# Fitting a helical minibinder to a Bradyrhizobium oxidase family protein

The surface covered by this binder consists of a helix, which presents both nonpolar and acidic side chains, and a neighbouring proline-rich loop. It belongs to a pyridoxamine 5'-phosphate oxidase family protein from Bradyrhizobium. All structures and effects described here are computed by a model, and none has been measured.

Target sequence: MDKSGVAPWTTCSKLQIQALLDQHRTMRIATLRPDGWPQVTTVGYANEGFAIYFLCGKDSQKAFNLARDNRVSLAIDDDPSLVREITGLSIAAHADVVNDPLEWEKALNLLFQRYPEQKSMPDPLPTPANVRIFRLIPMVISLLDYSKGFGHTELFTC

Starting binder, 81 residues: SLTDKELREKVQFLIKKYGLDLTEEQEAKFIRGIGMLEFILPKAASKEDMERIGKVLFPDNPKALAAYNKELEKVEKRLAQ

Co-folded model of the target and the binder:
Amino acid sequence: MDKSGVAPWTTCSKLQIQALLDQHRTMRIATLRPDGWPQVTTVGYANEGFAIYFLCGKDSQKAFNLARDNRVSLAIDDDPSLVREITGLSIAAHADVVNDPLEWEKALNLLFQRYPEQKSMPDPLPTPANVRIFRLIPMVISLLDYSKGFGHTELFTC
Amino acid sequence: SLTDKELREKVQFLIKKYGLDLTEEQEAKFIRGIGMLEFILPKAASKEDMERIGKVLFPDNPKALAAYNKELEKVEKRLAQ
Repeated sequence: MDKSGVAPWTTCSKLQIQALLDQHRTMRIATLRPDGWPQVTTVGYANEGFAIYFLCGKDSQKAFNLARDNRVSLAIDDDPSLVREITGLSIAAHADVVNDPLEWEKALNLLFQRYPEQKSMPDPLPTPANVRIFRLIPMVISLLDYSKGFGHTELFTC
Repeated sequence: SLTDKELREKVQFLIKKYGLDLTEEQEAKFIRGIGMLEFILPKAASKEDMERIGKVLFPDNPKALAAYNKELEKVEKRLAQ
């Protein structure tokens, strides 16, 4: 590991990061308001490998923020009872609007697979008329694993 | 552009117009497909991509696929002028 703190990719680290993405359902996502303040919200997500998808209302504050500046930071973790059990991901990415209809349908199906109860809810089902779907490709991943020591993190660039 | 309510009203009109017999799942897919024609096709999608998604949405309902493709052609003509 050089002095920048960037860790080399290993099969083990890829598997651990992939497992954290696969085993969670929600993330905290930070977007930038027009005044520069971060806005943090909890959203549901789904993934295909390291590609992350979420949706929000087309008229939401998140959609407005992302139309102006699509830089995001996100956190994926649990709320463990012990500090030494902290494991999780902090990810920097750009949130790109999904405009390809095949990708849009795939992303929606991934989200329905992660949230099958959504189909039985009284809310309107997602269509391009009411939601935006975003794709996030990680640029930087911080892997947190406090079982290896208090505050232990490994930084990976993508 | 259409609101979500207007889209759903348009779809009910099209179901009657084309005499479609849709399951609940097929109707949800038809709403999404017509929504894609109205909101995704004008932005960046090609006609070829929209034809492919039609086949993905309606693999076993040729009447629904034909209705979707007729609406695709109408939107394409509107955009070409």

The target helix contributes P101, L102, W104, E105 and L108, and the loop runs from P124 to N130. The binder's first helix meets the loop, its third meets the target helix, and its second spans both. Residues numbered 99 and above are the target's, and lower numbers are the binder's unless marked otherwise.

Each candidate is made from the current lead, initially the starting binder, and compared with it. Substitutions carry forward only when a candidate becomes the lead.

## 1. I40→V

I40, in the second helix, rests against target W104 and P128. With valine here, predicted affinity is much lower, and the model finds no reliable placement for the binder. Valine is only one carbon smaller, which suggests that isoleucine's full reach is needed between the two rings.

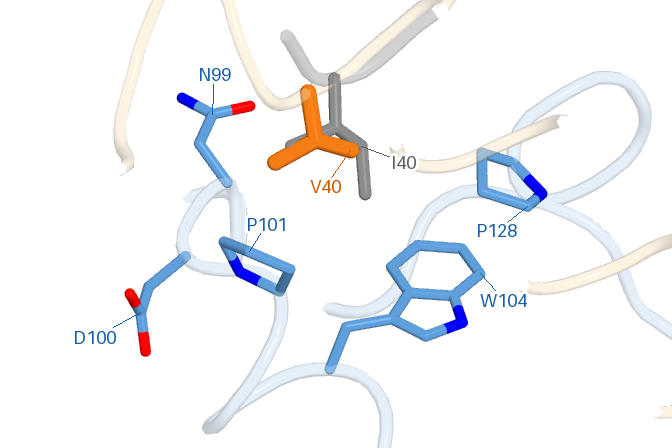
I40→V beside target P101, W104 and P128, with the old side chain gray, the new one orange and target residues blue. Each close-up shows one of several predicted models, with close polar atoms joined by dashes; a bond that most other predictions lack is treated as absent in the text.

## 2. M36→L

M36, one helical turn earlier, lies against target W104. Leucine brings a large predicted loss, and the binder's position becomes uncertain. Hydrophobicity alone seems insufficient: the shorter, forked leucine may be unable to follow the indole surface as methionine does.

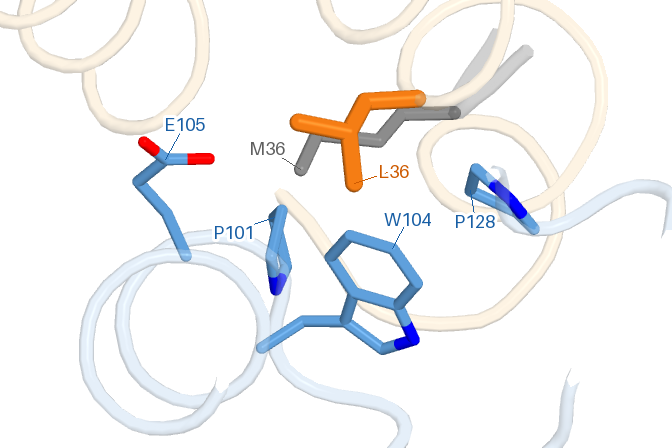
M36→L with target P101, W104, E105 and P128.

## 3. R32→P

R32, also in the second helix, forms a salt bridge with target E105 and leans on L108. The predicted effect is strongly negative, and no convincing complex emerges. Proline cannot supply the charge, and its missing amide hydrogen probably disturbs the helix too.

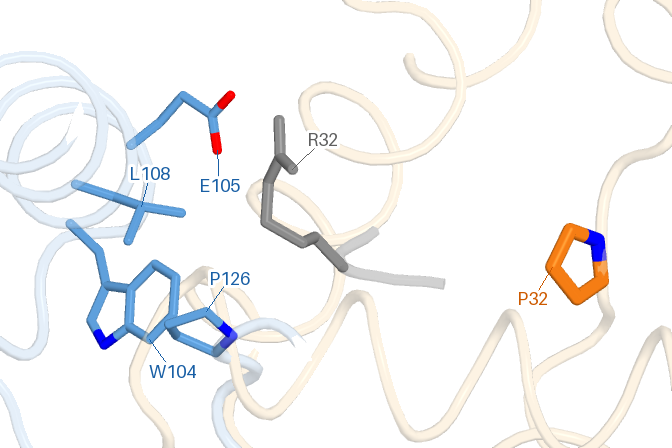
R32→P, superimposed on the earlier design's pose, near target W104, E105 and L108.

## 4. M36→K

Lysine replaces the methionine that touches target W104. By the model, this candidate is far less likely to bind, and it has no well-defined bound position. Lysine is long and unbranched like methionine, but placing its charged tip in a largely nonpolar contact is probably costly.

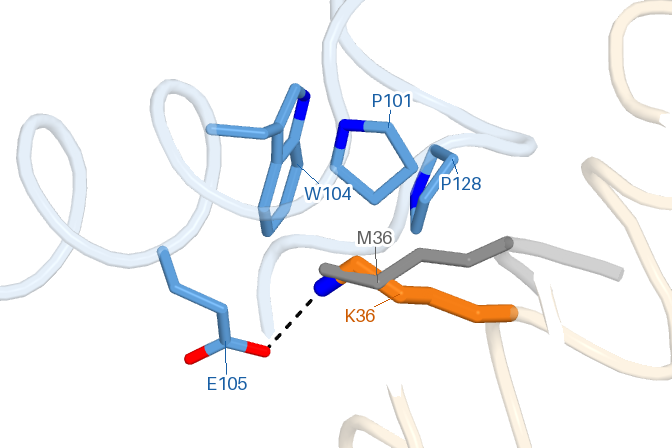
M36→K among target P101, W104, E105 and P128.

## 5. G35→A

G35, in the second helix, only grazes target P128. Alanine is predicted to be helpful, and this candidate becomes the current lead.

The new methyl group sits against P128, which M36 now reaches as well, while binder D4 loses its hydrogen bond to T127. Alanine likely fills a small gap, and it also favors a helix more than glycine does.

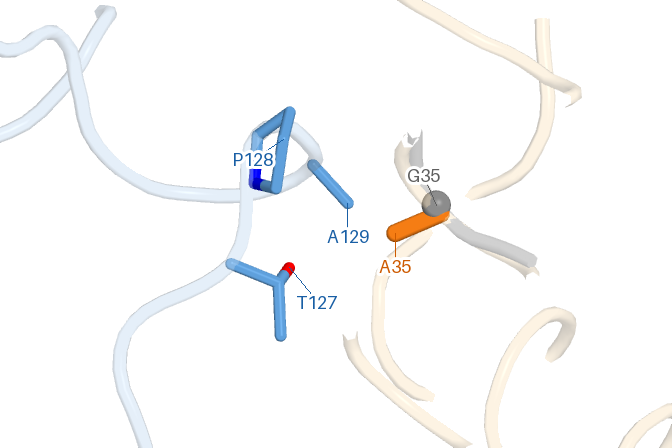
G35→A facing target T127, P128 and A129.

## 6. L7→H + F39→I

L7, in the first helix, brushes target T127 and A129, while F39, in the second, covers P128 and A129. The pair is predicted to be harmless but no improvement, so the lead stands.

H7 meets A129, I39 keeps phenylalanine's partners, and binder L57 loses contact with E105. An aromatic ring appears dispensable at position 39, although the substitutions could be offsetting each other.

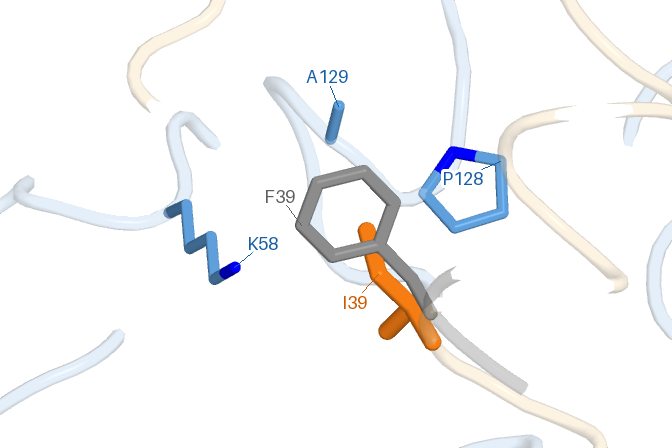
F39→I with target K58, P128 and A129.

## 7. F39→L

Here the phenylalanine over target P128 and A129 changes alone. Predicted affinity is lower. L39 touches the same residues, L7 gains contact with T127, and binder K43 is no longer near the like-charged target R132. These changes do not explain the loss.

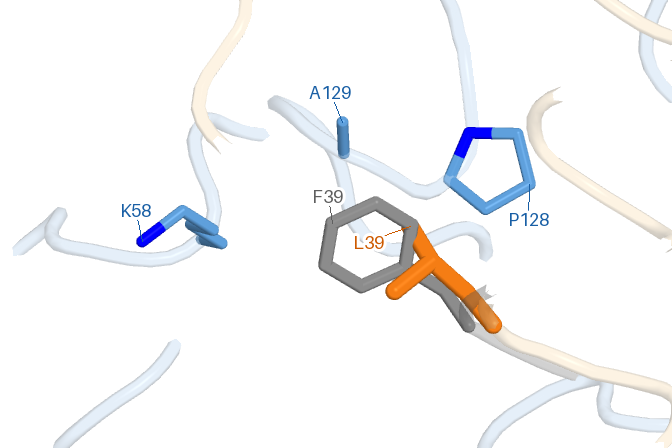
F39→L beside target K58, P128 and A129.

## 8. M36→Y

In the current lead, M36 contacts target W104 and P128. Tyrosine leaves predicted affinity about the same and is not kept.

Y36 retains those partners, extends to P101 and hydrogen-bonds to E105. Elsewhere, A35 meets T127 and A44 meets N99. The site seems to accept a long, uncharged side chain, though the cost of burying polar groups may cancel the added contact.

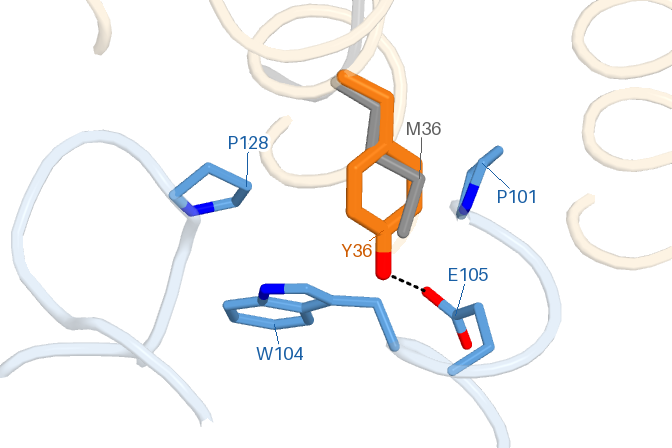
M36→Y with target P101, W104, E105 and P128.

## 9. F39→V

Valine takes the place of the ring lying on target P128 and A129. The result is a predicted gain, and the new lead carries G35→A + F39→V.

V39 holds the same partners, while L7 and A35 both settle against T127. A compact side chain may let the target loop approach more closely. The series hints at a preference for small size and branching near the backbone: valine has both, isoleucine only the branching, and leucine neither.

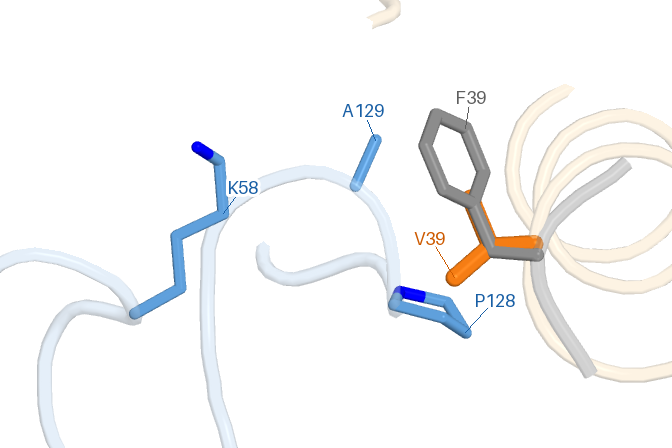
F39→V near target K58, P128 and A129.

## 10. L7→R + A44→E

L7 now rests on target T127, and A44, in the loop after the second helix, lightly touches N99. Together the substitutions are predicted to be very harmful.

R7 only skims A129, while E44 lies against N99. I40 loses W104, D49 loses P101, and K43 moves away from R132. The longer, charged side chains may shift the binder on its site, but neither can be blamed individually.

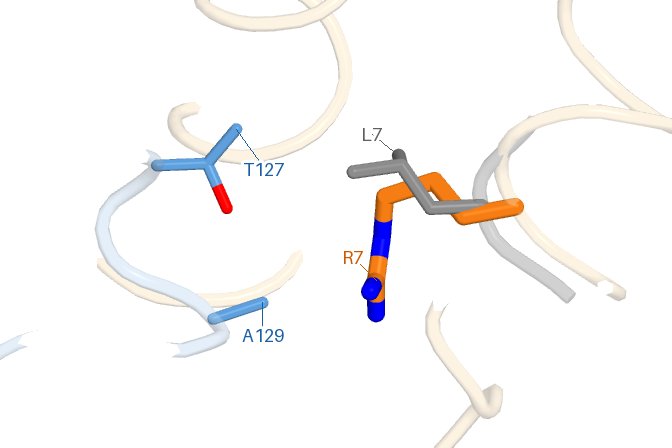
L7→R with target T127 and A129.

## 11. L7→A

This candidate shortens the leucine that contacts target T127. The predicted effect is negative. A7 makes no lasting contact with the target, and a new one between I31 and L125 apparently fails to compensate. Position 7 probably needs enough length to reach the loop.

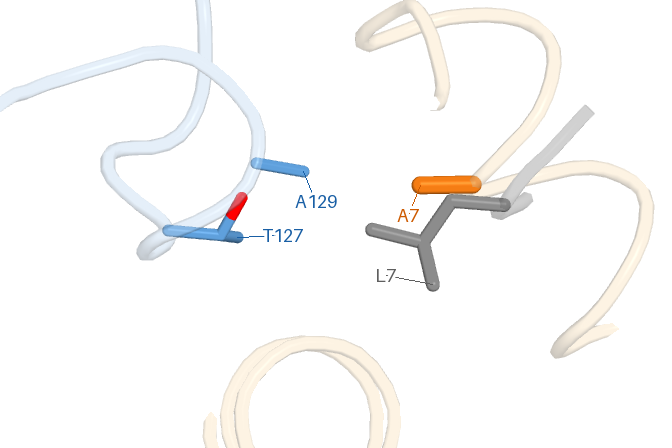
L7→A beside target T127 and A129.

## 12. R32→Q

Glutamine replaces the arginine that pairs with target E105 and touches L108. The model rates this candidate less likely to bind.

Q32 hydrogen-bonds to W104 and the backbone of P126, and touches T127. Binder K29 takes over the salt bridge to E105, I31 meets L125, and M36 trades P128 for P101. This rearranged network seems only a partial replacement for arginine's charge and reach.

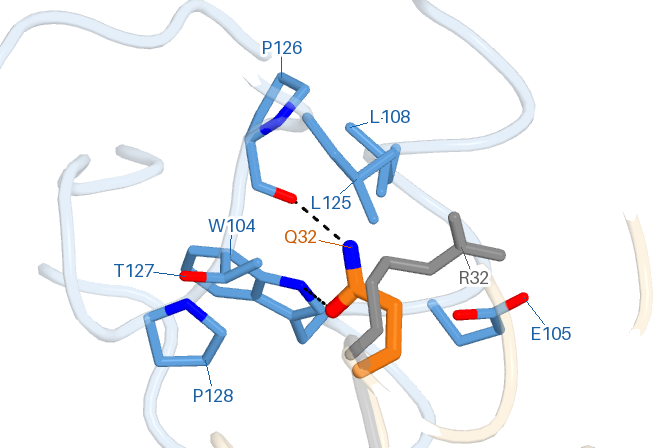
R32→Q among target W104, E105, L108, P126 and T127.

## 13. I53→M

I53, in the third helix, nestles against target P101, L102 and E105. Methionine produces a large predicted loss.

M53 has the same partners, while D49 loses P101 and I31 gains L125. The contacts hardly account for so large an effect. Possibly the branched isoleucine fits this patch with less freedom to lose than a flexible methionine.

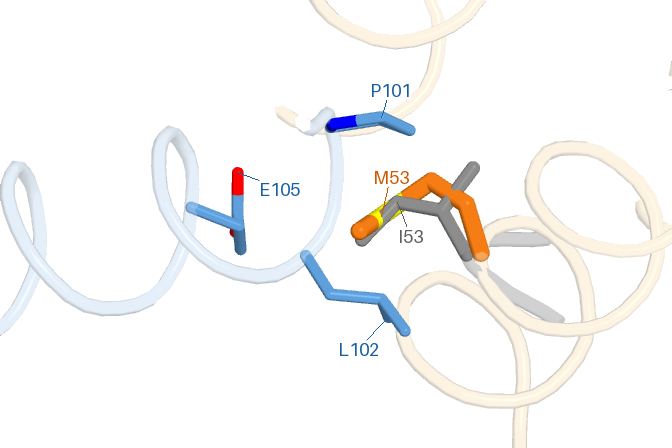
I53→M facing target P101, L102 and E105.

## 14. I40→V

This substitution returns in the current lead, where I40 touches target P101, W104 and P128. Predicted affinity is again much lower. V40 keeps P101 and P128 but loses W104, and D49 parts from P101. This supports the inference that isoleucine's extra carbon matters for reaching the tryptophan.

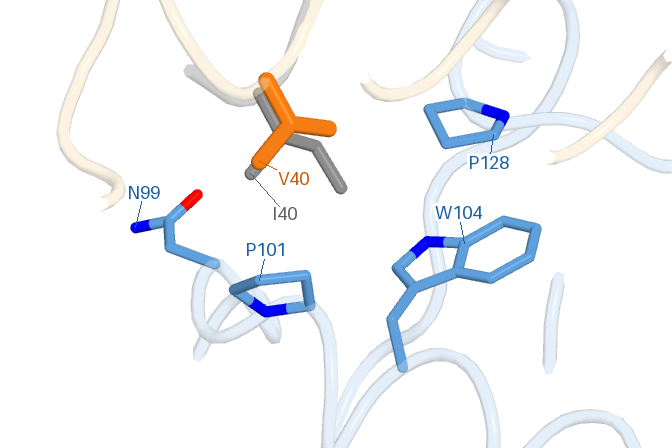
I40→V with target N99, P101, W104 and P128.

## 15. L57→A

L57, in the third helix, lies along target E105. Alanine is predicted to be very harmful.

A57 has no persistent target contact, and I40 loses W104, although M36 gains P101 and E105 and I31 gains L125. Leucine may shelter the nonpolar stem of E105 and help hold the binder's helices in register.

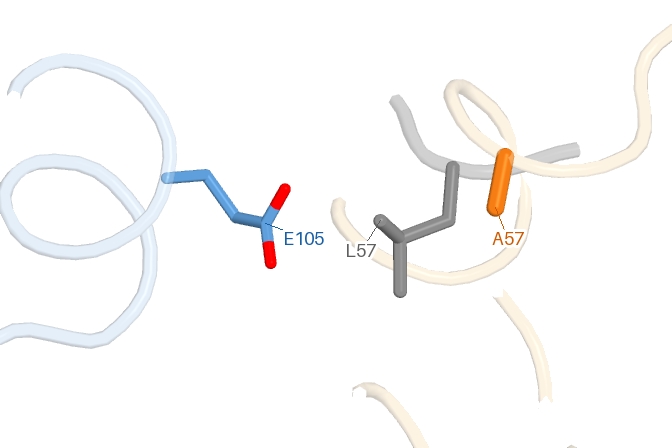
L57→A beside target E105.

## 16. L2→Q + M36→N

L2, near the binder's amino terminus, makes glancing contact with target A129, while M36 rests on W104 and P128. The predicted effect is strongly negative, and the model cannot place the binder with confidence. A short, polar asparagine against these rings is the likelier cause, but neither substitution is tested alone.

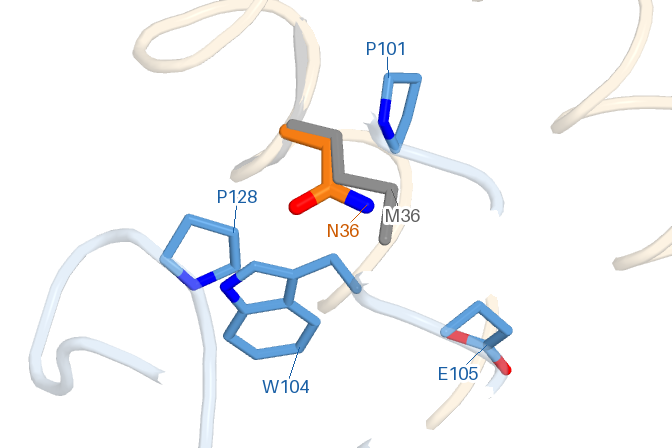
M36→N, superimposed on the earlier design's pose, near target W104 and P128.

## 17. R32→W + M36→V

R32 engages target E105 and L108, and M36 engages W104 and P128. With both replaced, the binder is far less likely to bind, by the model, and has no dependable bound arrangement. Losing the charge at 32 and the reach at 36 could each contribute.

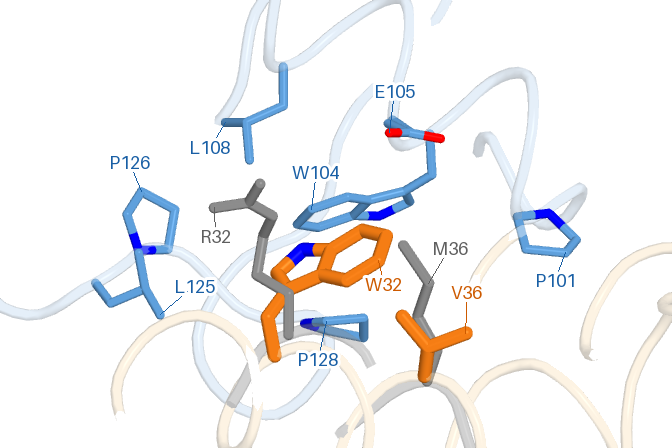
R32→W + M36→V with target W104, E105, L108 and P128.

## 18. L41→Y + D49→Q

L41, in the second helix, has no regular target contact. D49, in the third, touches P101 and sits near the similarly charged D100. Predicted affinity is higher, and both substitutions enter the lead.

Q49 keeps the contact with P101 without the opposing negative charges, while Y41 still makes no stable contact. Relief of repulsion is a plausible reason, though tyrosine could contribute through the binder's own fold, and the effects are not separated.

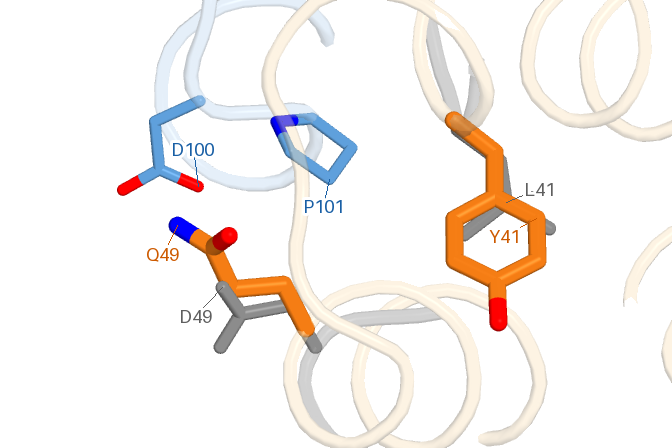
L41→Y + D49→Q with target D100 and P101.

## 19. R32→W

The arginine that bridges to target E105 and leans on L108 becomes tryptophan, this time with M36 intact. A large predicted loss follows, with no trustworthy placement of the binder. The rigid, neutral indole cannot form the salt bridge and may crowd the site.

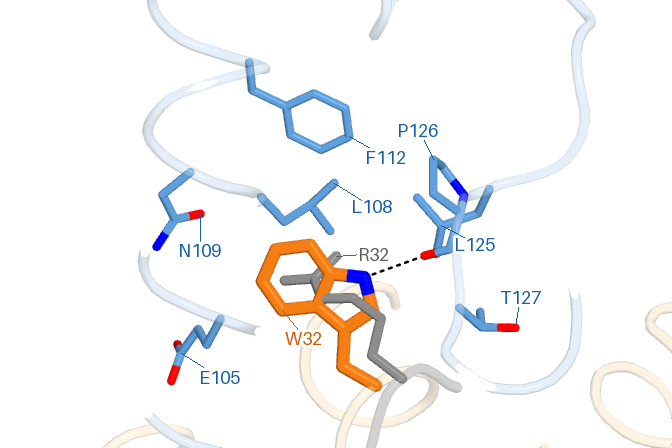
R32→W near target E105, L108, F112 and P126.

## The resulting binder and what the target favors

The best design is candidate 18, carrying G35→A + F39→V + L41→Y + D49→Q. Its predicted affinity is much higher than that of the starting binder, and its interface is modelled with confidence.

Final sequence: SLTDKELREKVQFLIKKYGLDLTEEQEAKFIRGIAMLEVIYPKAASKEQMERIGKVLFPDNPKALAAYNKELEKVEKRLAQ

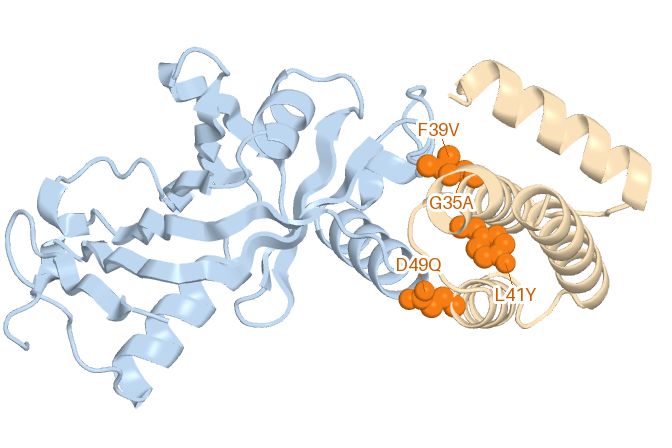
The whole final complex, with the target pale blue, the binder pale orange and side chains that differ from the start as orange spheres.

The predictions favor an interface centred on the binder's second helix. Target W104 and P128 call for isoleucine at 40 and a long, uncharged residue at 36, either methionine or tyrosine. Arginine at 32, paired with E105, is preferred over every replacement tried. From the third helix, isoleucine at 53 and leucine at 57 complete the cover of the target helix.

Against the target loop, the model prefers compact nonpolar groups, alanine at 35 and valine at 39, with leucine at 7 reaching T127. A neutral residue at 49, near target D100, is favored, at least in company with tyrosine at 41.

The predictions argue against shortening 7, 40 or 57, placing leucine or lysine at 36, and removing the arginine at 32. They also caution against seemingly conservative exchanges such as leucine at 39 or methionine at 53, which touch the same target residues yet lower predicted affinity.